# A nanobody against a Magasanikbacteria carbonic anhydrase

A helix-borne lysine stands out at this site, a long, positively charged side chain next to a stretch rich in glycine and alanine. The target is a carbonic anhydrase from a Candidatus Magasanikbacteria bacterium, and the binder is a 116-residue nanobody (VHH). All structures and binding outcomes here are computed, not measured.

Target sequence: MAKQIESALVRCMDYRLTSRVNTWMEEQGIMDMCDIISLAGASQAVVVDVDSPDARCLLRQIRLAKELHGIQTLYLMHHTDCGAYGGHGAFENETQEQEKHIADMHKAKKLIEEQFDTLSVVCVLAVMTSDTDIDFVEQE

Starting nanobody: EVQLVESGGGQVETGGSLRLSCQASGSTSDIIVMAWFRQRPGKEREFVATIWILDDYTTYGSSVKGRFTISRDNAKSTVYLQMNSLKPEDTAVYYCYANYFGRESWGQGTQVTVSS

Modelled complex:
């Protein structure tokens, strides 16, 4: 019944992401073969409180993608100027902003890989260079 | 909507300390971050410090890091700025700021004057 696929993507709900993220997915070869999990702040909820309703919802979606569709890779994508992080204005500069997102993605990666030890988590930062232009940067 | 009221400003000598307070009211459960900005004479408003309400993560402007500390009191919807080792360059109007999902509120400001 459920088709087996390679990956799922966790991303923010921000409307500016839709077109560019779809292009990025095509470039990765995962378009139409990747489950989409979208919520404000992406993996922020897991980092702040793993028992929160949003964190439980996110983790349940990841479990379903793994159990029903057989995903092996989870892409965790945060973006700069994210409303759930207070936007650019919550930071002194771009470096501080990117460091906060990267730190949170790494914390979320650790938590998720501990719960799903066969799942590989890849962190990607979508750097908003304008409202219409995004640089996607995979994190170590 | 969120309303912000600063207090604690005043005059202090170089090397001294002050503690600013910002009381938030209204839709305070919607707040994502609270921050302090300042406007020095003849300058544009500049970033001082931010605290994330959900996890108490903090960041600081490069000119105040190590001297200023942002903190909050969970029970009172209040954010503080502890300012130590003050310099004449810290003379400014200090503004409290809140962001709640892209909406912003600013306080009226409190004057800090650091004399030689």
């Amino acid at each position: 019944m459920a088709k087996q696929i390679e990956s799922a993507l966790v991303r923010c709900m921000d409307y500016r992401l839709t077109s560019r993220v779809n292009t990025w997915m095509e470039e990765q070869g995962i378009m139409d073969m990747c489950d989409i999990i979208s919520l404000a702040g992406a993996s922020q909820a897991v980092v702040v409180d793993v028992d929160s309703p949003d964190a439980r919802c996110l983790l349940r979606q990841i479990r379903l993608a793994k159990e029903l569709h057989g995903i092996q890779t989870l892409y965790l994508m945060h973006h700069t100027d994210c409303g759930a992080y207070g936007g650019h204005g919550a930071f002194e500069n771009e470096t501080q902003e990117q460091e906060k997102h990267i730190a949170d993605m790494h914390k979320a990666k650790k938590l998720i890989e501990e719960q799903f030890d066969t799942l590989s988590v890849v962190c990607v930062l979508a750097v908003m260079t304008s409202d219409t232009d995004i640089d996607f940067v995979e994190q170590e | 909507e969120v309303q912000l009221v600063e207090s604690g400003g005043g005059q202090v000598e170089t090397g001294g300390s002050l503690r600013l307070s910002c009381q938030a009211s209204g839709s305070t459960s919607d707040i994502i971050v609270m921050a302090w900005f300042r406007q020095r004479p003849g300058k544009e408003r500049e970033f001082v410090a931010t605290i994330w309400i959900l996890d108490d993560y903090t960041t600081y402007g490069s000119s105040v890091k190590g001297r200023f500390t942002i903190s909050r009191d969970n029970a009172k919807s209040t954010v503080y700025l502890q300012m130590n080792s003050l310099k004449p360059e810290d003379t400014a109007v200090y503004y409290c700021y809140a962001n709640y999902f892209g909406r912003e509120s600013w306080g009226q400001g409190t004057q800090v004057t650091v004399s030689s």

Numbering runs sequentially along each chain, without an antibody scheme. The lysine is target K100, and it starts out in a salt bridge with binder D55. Elsewhere in CDR2, T50 and W52 hydrogen-bond to the target backbone at A90 and Y85, while CDR1 and CDR3 rest on the stretch from A84 to A90. Each mutant is built on the running best, initially the starting nanobody, and compared with it.

## The CDR1 and CDR2 face

Predicted binding after I32Y, T50I, W52F and L54F is far worse than that of the running best. The mutant has no reliable pose, so its contacts cannot be read. Isoleucine lacks the hydroxyl of T50 and phenylalanine lacks the ring NH of W52, which may cost the hydrogen bonds to target A90 and Y85. The new rings at binder positions 32 and 54 could also crowd the interface.

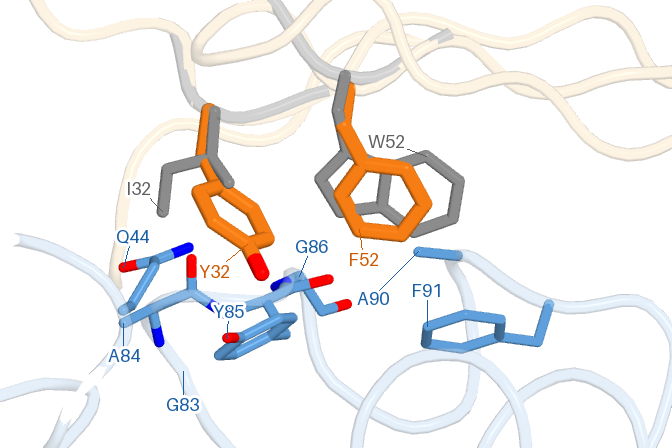
I32Y and W52F near target A84, Y85 and F91, with old side chains in gray, new ones in orange and target residues in blue. Each close-up shows one of several predicted models, with close polar atoms joined by dashes; some don't hold up in repeat predictions, and the text doesn't count them.

The next mutant carries I32V and Y57D. Predicted call: greatly enhanced binding. Binder V32 covers target A84 and Y85 as isoleucine did. Where Y57 only lay against target K100, D57 forms a salt bridge with it, taking over from binder D55. A better-placed carboxylate is a plausible cause, though neither substitution is tested alone. Both enter the running best.

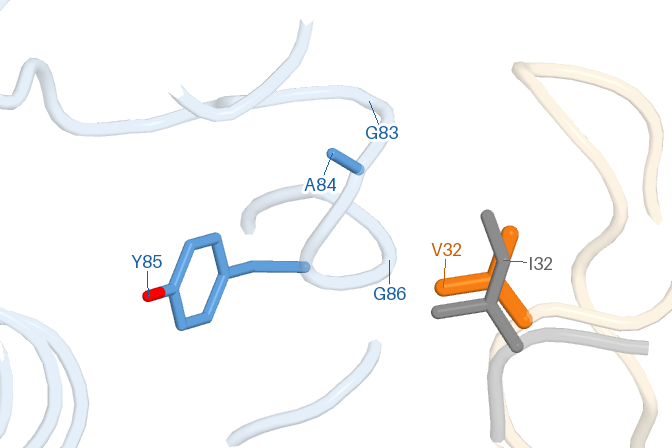
I32V beside target G83, A84, Y85 and G86.

Bottom line on T50Y with W52I: much poorer predicted binding. No trustworthy complex emerges. In the running best, binder W52 bonds to the backbone of target Y85 and lies against Y85, F91 and K100. Isoleucine offers neither that broad surface nor a hydrogen-bond donor, and tyrosine may be too large for the place T50 occupies against target A90.

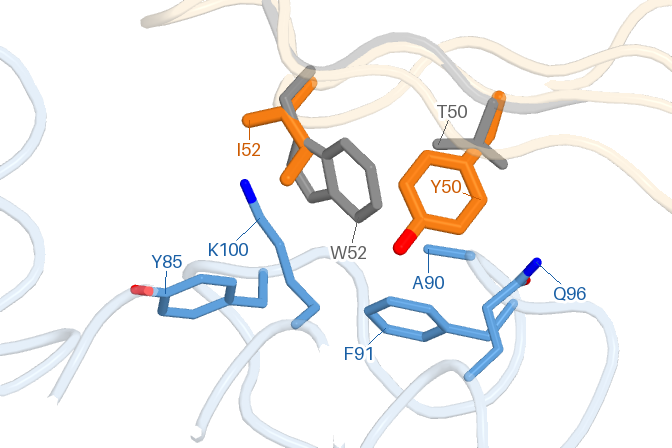
T50Y and W52I among target Y85, A90, F91 and K100.

## The CDR2 tip and its flanks

With L54S and T59A included, the binder is expected to track the running best closely. Binder S54 still meets target V48, suggesting that leucine's bulk is dispensable. A59 gives up threonine's hydrogen bond to target Q96 and only grazes it, while binder S62 gains a bond to target E92 that may compensate. Neither substitution is kept.

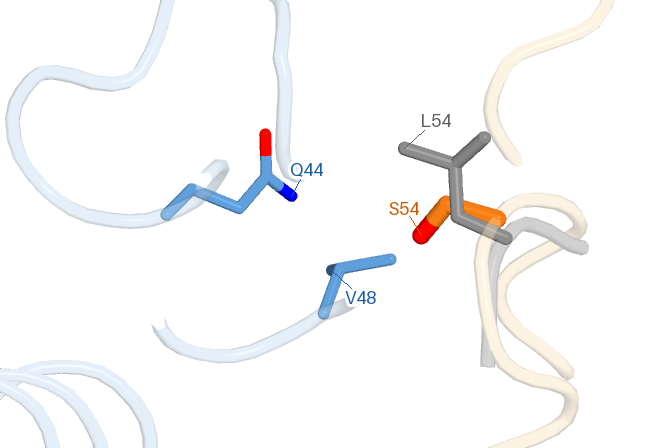
L54S near target Q44 and V48.

In the model, V32L, L54I, D55N and T59Y make the binder far inferior to the running best. Its placement on the target becomes uncertain. The old residues touch target A84 and Y85 (V32), V48 (L54 and D55) and Q96 (T59). Extra bulk at 32 or 59 could disturb that fit, but the four effects cannot be separated.

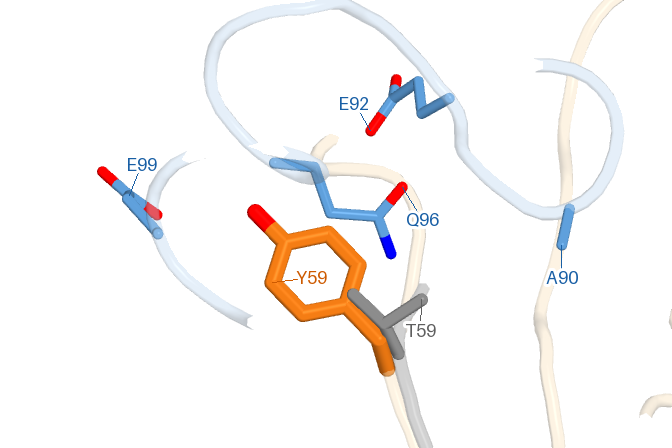
T59Y near target E92, Q96 and E99.

The L54G and D55N mutant is predicted to bind more tightly than the running best. Binder G54 all but leaves target V48, while N55 stays against it as aspartate did. With the salt bridge now at D57, a neutral amide may suit this hydrophobic neighbor better, and glycine may ease the turn of the loop. The gain comes despite binder D57 now lying near the like charge of target D104. Both substitutions are carried forward.

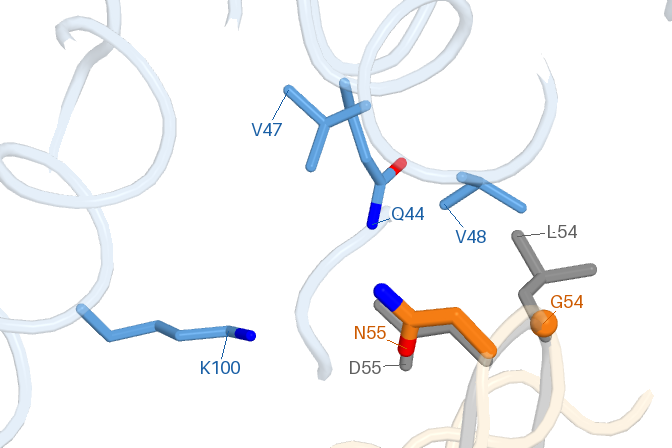
L54G and D55N near target V47, V48 and K100.

Modelled binding after T50D, N55Y, D57G and N99A falls far below that of the running best, and no dependable pose remains. Glycine cannot keep binder D57's salt bridge to target K100, and D50 would put a charge where threonine bonds to a backbone carbonyl or amide of target A90. The contacts of binder N55 with target V48 and of binder N99 with target G86 are also altered or at risk, so the blame cannot be assigned.

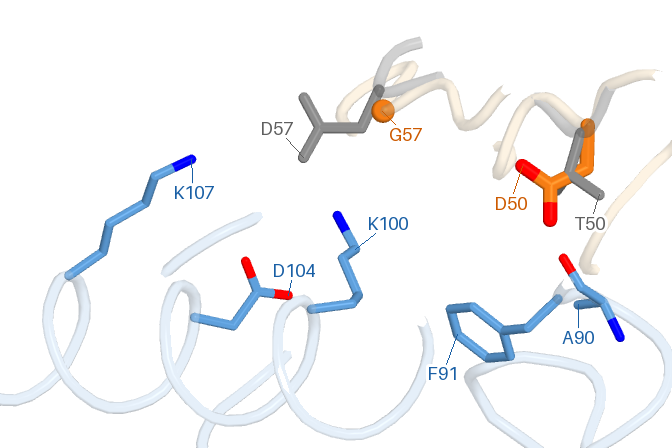
T50D and D57G with target A90, K100, D104 and K107.

Next come N55K and F101Q. Predicted call: sharply reduced binding. Binder K55 trades the contact with target V48 for a position near target K107, where the positive charges presumably repel. Q101 loses phenylalanine's light touch on target G83. CDR1 also comes away from target A84, G86 and A90, and new hydrogen bonds from binder S62 to target E92 and binder N99 to target G83 do not make up for it.

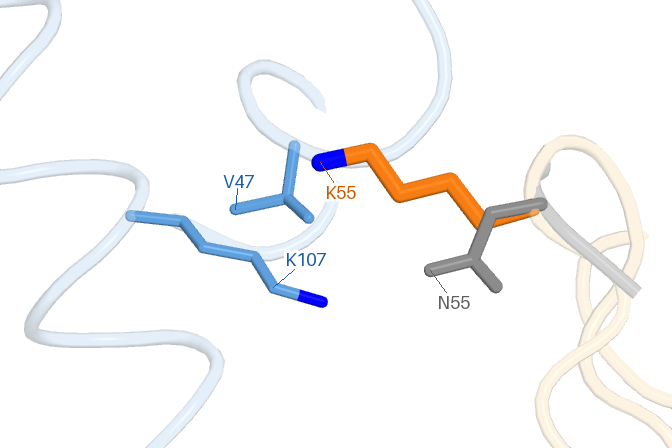
N55K near target V47 and K107.

## From CDR2 across to CDR3

Bottom line on W52H with F101Q: poorer predicted binding. Binder H52 keeps tryptophan's neighbors, target Y85, F91 and K100, but not its hydrogen bond to the Y85 backbone, perhaps because the smaller ring cannot reach. Q101 again makes no lasting contact. Binder T50 stops nestling against target A90, and T59 loses its bond to target Q96. Either substitution could contribute.

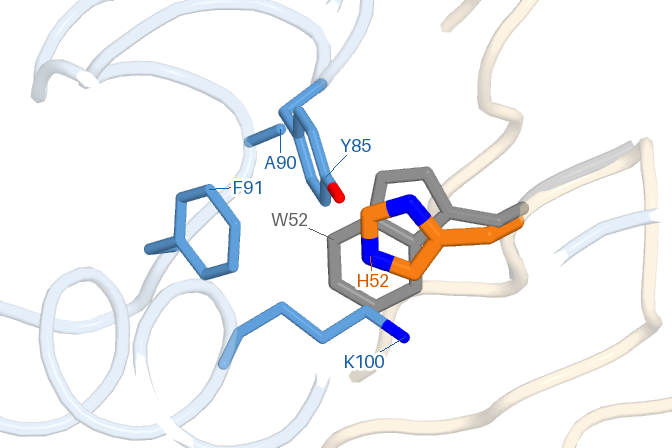
W52H among target Y85, A90, F91 and K100.

With G54A and Y97D in place, the binder should perform much like the running best in the model. Binder A54 restores contact with target V48, and D97 drops tyrosine's faint contact with target G86 and G89. Binder S62 gains a bond to target E92, while V33 leaves target A90. Both substituted positions appear tolerant, and the running best is unchanged.

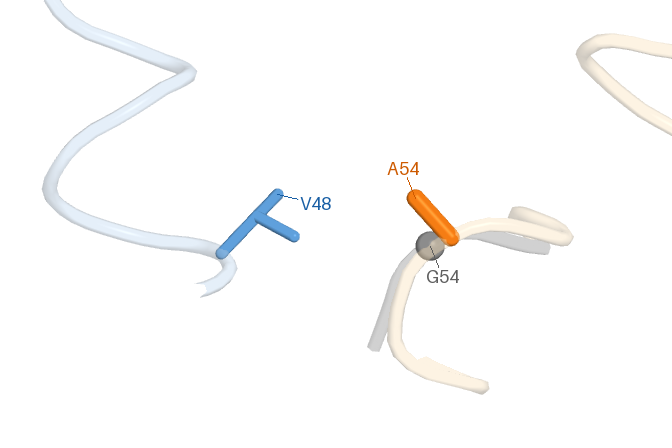
G54A beside target V48.

V32I, T50F, D57V and Y97F leave the binder far inferior to the running best in predicted binding. The model finds no convincing pose. Binder I32 and F97 are conservative changes, but F50 removes the hydroxyl beside target A90 and V57 removes the charge that pairs with target K100. Losing those polar groups is the likelier explanation.

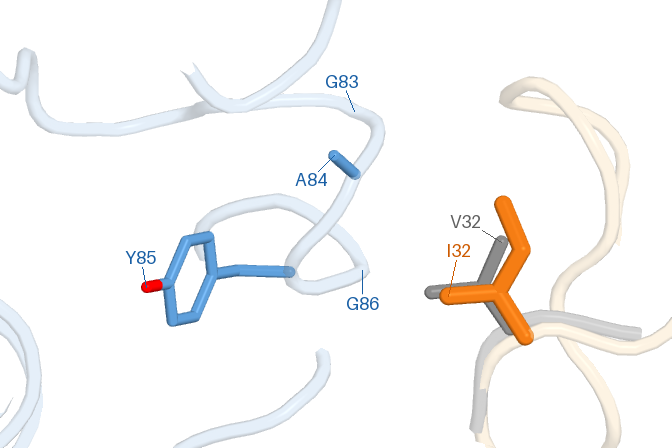
V32I near target G83, A84, Y85 and G86.

## CDR3, CDR1 and the glycine-rich stretch

The mutant with V33A, Y97I, Y100E and F101Y is expected to bind more tightly than the running best. Binder Y101 settles onto target G83 and A84, where phenylalanine only brushed G83, and such small residues leave a surface that a ring can cover well. A33 gives up valine's contacts with target G86 and A90, I97 loses a marginal contact, and binder position 100 stays clear of the target. Binder S62 adds a hydrogen bond to target E92. Y101 is the most visible candidate for the gain, but it is not isolated, and all four substitutions join the running best.

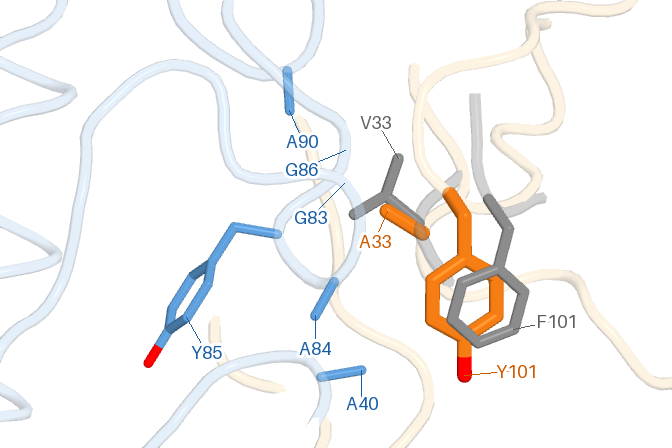
V33A and F101Y by target G83, A84, G86 and A90.

Computed binding after V32S and G102A is worse than that of the running best. Binder S32 stays on target A84 and adds a hydrogen bond to the G83 backbone. A102 skims target G83 but, unlike glycine, not G86. Binder F37 picks up target G89, while N99 loses its bond to the G86 backbone. A slight displacement of CDR3, or the loss of valine's nonpolar surface, may outweigh the new contacts.

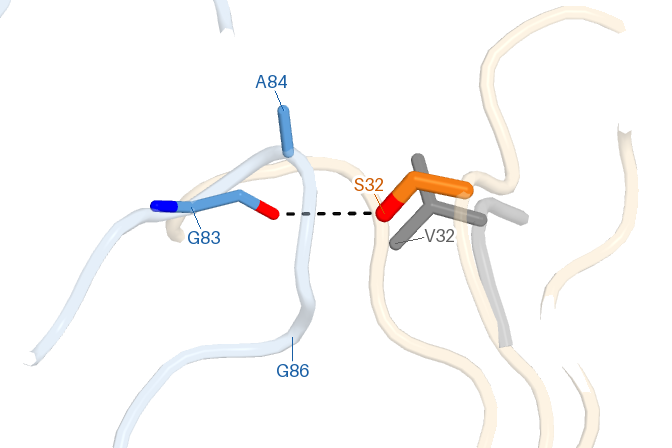
V32S beside target G83, A84 and G86.

Another mutant pairs T50K with G102A. Predicted call: severely reduced binding. No credible pose is found. Because the previous mutant holds a pose with G102A, suspicion falls on the lysine. Like the other replacements for binder T50, it probably cannot reproduce threonine's close fit and hydrogen bond at target A90.

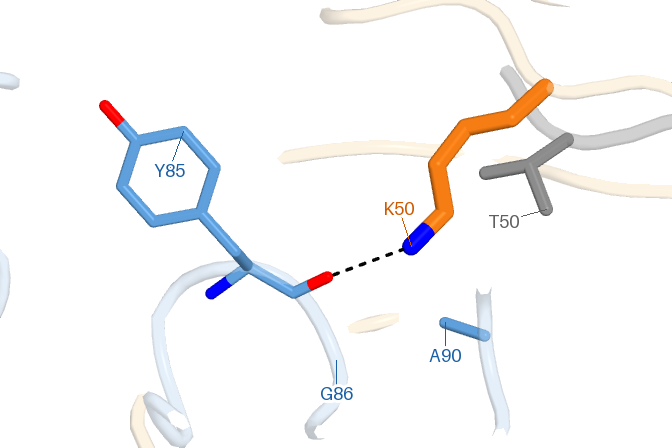
T50K near target Y85, G86 and A90.

Bottom line on V32I, D57N, N99Y and G102Y: much poorer predicted binding. Binder I32 still meets target A84, but N57 reduces the salt bridge with target K100 to a hydrogen bond. Y99 spreads over target G86, G89 and A90, exchanging asparagine's backbone bond at G86 for one at G89. Y102 makes no stable contact, Y101 reaches target A40, and W52 no longer lies against target Y85. The added contacts apparently cannot repay the lost charge pair and the disturbed fit of W52.

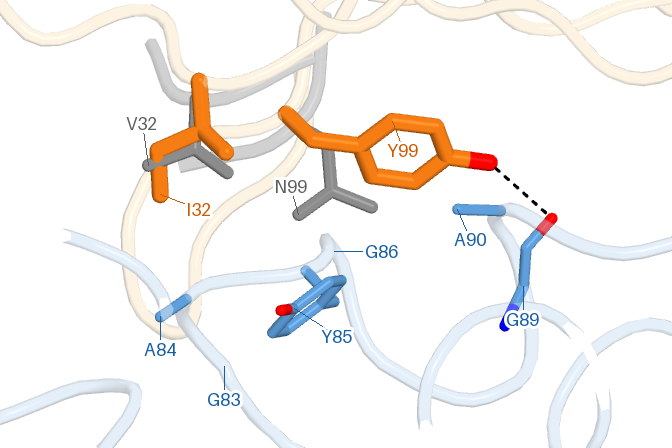
N99Y and V32I along target A84, Y85, G86, G89 and A90.

## The edges at V48 and A84

With A33V and N55D, both reversions, the binder is predicted to underperform the running best. Binder V33 regains target G86 and A90, and D55 touches target V48 as asparagine does. The contacts alone do not explain the decline, though a charge beside a hydrophobic residue may be costly.

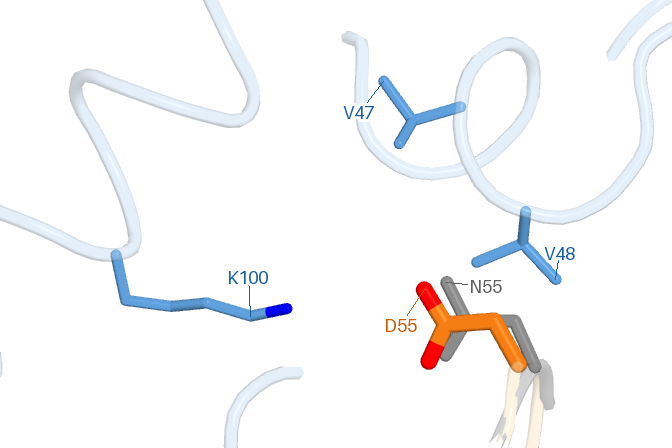
N55D near target V47, V48 and K100.

N55D together with Y101L makes the modelled binder inferior to the running best. Binder D55 now only skims target V48 and K100. L101 keeps tyrosine's contacts with target G83 and A84, and binder G102 gains a backbone hydrogen bond to G83. N55D is common to this mutant and the previous one, which supports a preference for the neutral amide without proving it.

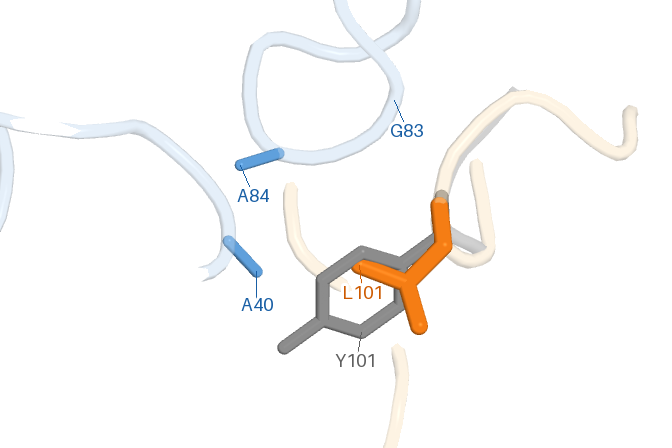
Y101L beside target A40, G83 and A84.

The V32T and Y101R mutant is predicted to bind far less tightly than the running best. Binder T32 hovers at target G83, A84 and G86 without valine's firm contact on A84, and R101 retains only a trace of contact with G83. Both sides of the grip on A84 loosen together, which suggests that this patch prefers nonpolar cover.

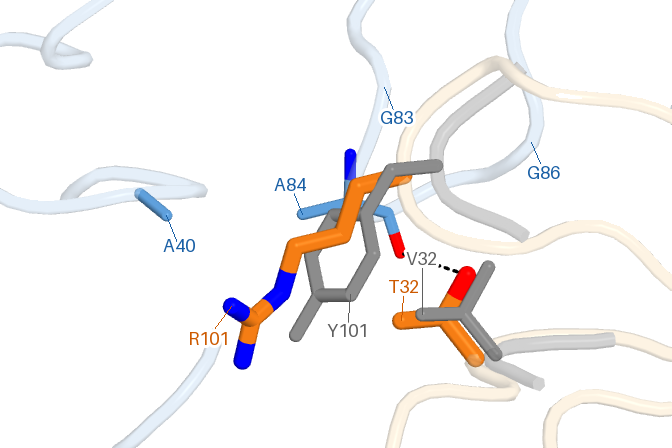
V32T and Y101R around target A40, G83, A84 and G86.

## The assembled interface

The best design overall carries I32V, V33A, L54G, D55N, Y57D, Y97I, Y100E and F101Y. Its predicted binding is far better than that of the starting nanobody, and its interface is modelled with confidence.

Final nanobody: EVQLVESGGGQVETGGSLRLSCQASGSTSDIVAMAWFRQRPGKEREFVATIWIGNDDTTYGSSVKGRFTISRDNAKSTVYLQMNSLKPEDTAVYYCIANEYGRESWGQGTQVTVSS

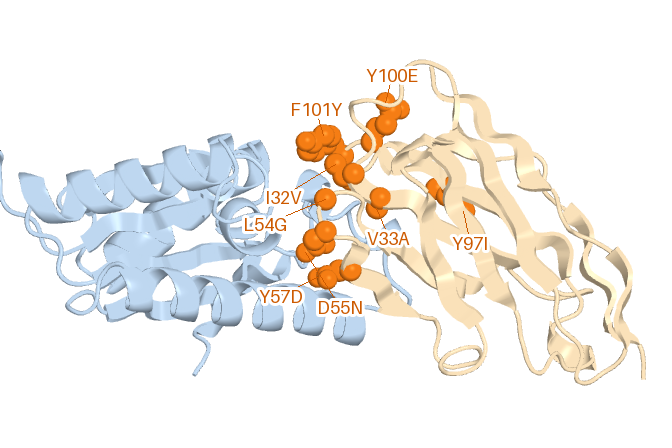
The whole final complex, with the target in pale blue, the binder in pale orange and side chains that differ from the start as orange spheres.

## What this target wants from a binder

The predictions favor a CDR2 with threonine at 50 and tryptophan at 52, bonded to the target backbone at A90 and Y85, and aspartate at 57 to pair with target K100. Every mutant that replaces one of these fares worse, although always in company with other substitutions. Against target V48 they favor a small neutral amide at binder position 55, while position 54 tolerates leucine, serine, alanine or glycine.

At target G83 and A84, the favored cover is a compact hydrophobe at binder position 32 and a tyrosine ring at 101, with N99 bonded to the backbone of target G86. Binder F47, T59, Y60 and S62 complete the interface along target A90 to Q96, though T59 appears replaceable by alanine. Binder positions 33, 97 and 100 need no direct contact.

The predictions argue against bulk or charge at binder position 50, a smaller side chain at 52, loss of the negative charge at 57, either charge at 55, and flexible polar side chains at 101. Extra contacts do not appear to help when they come at the expense of the CDR2 anchors.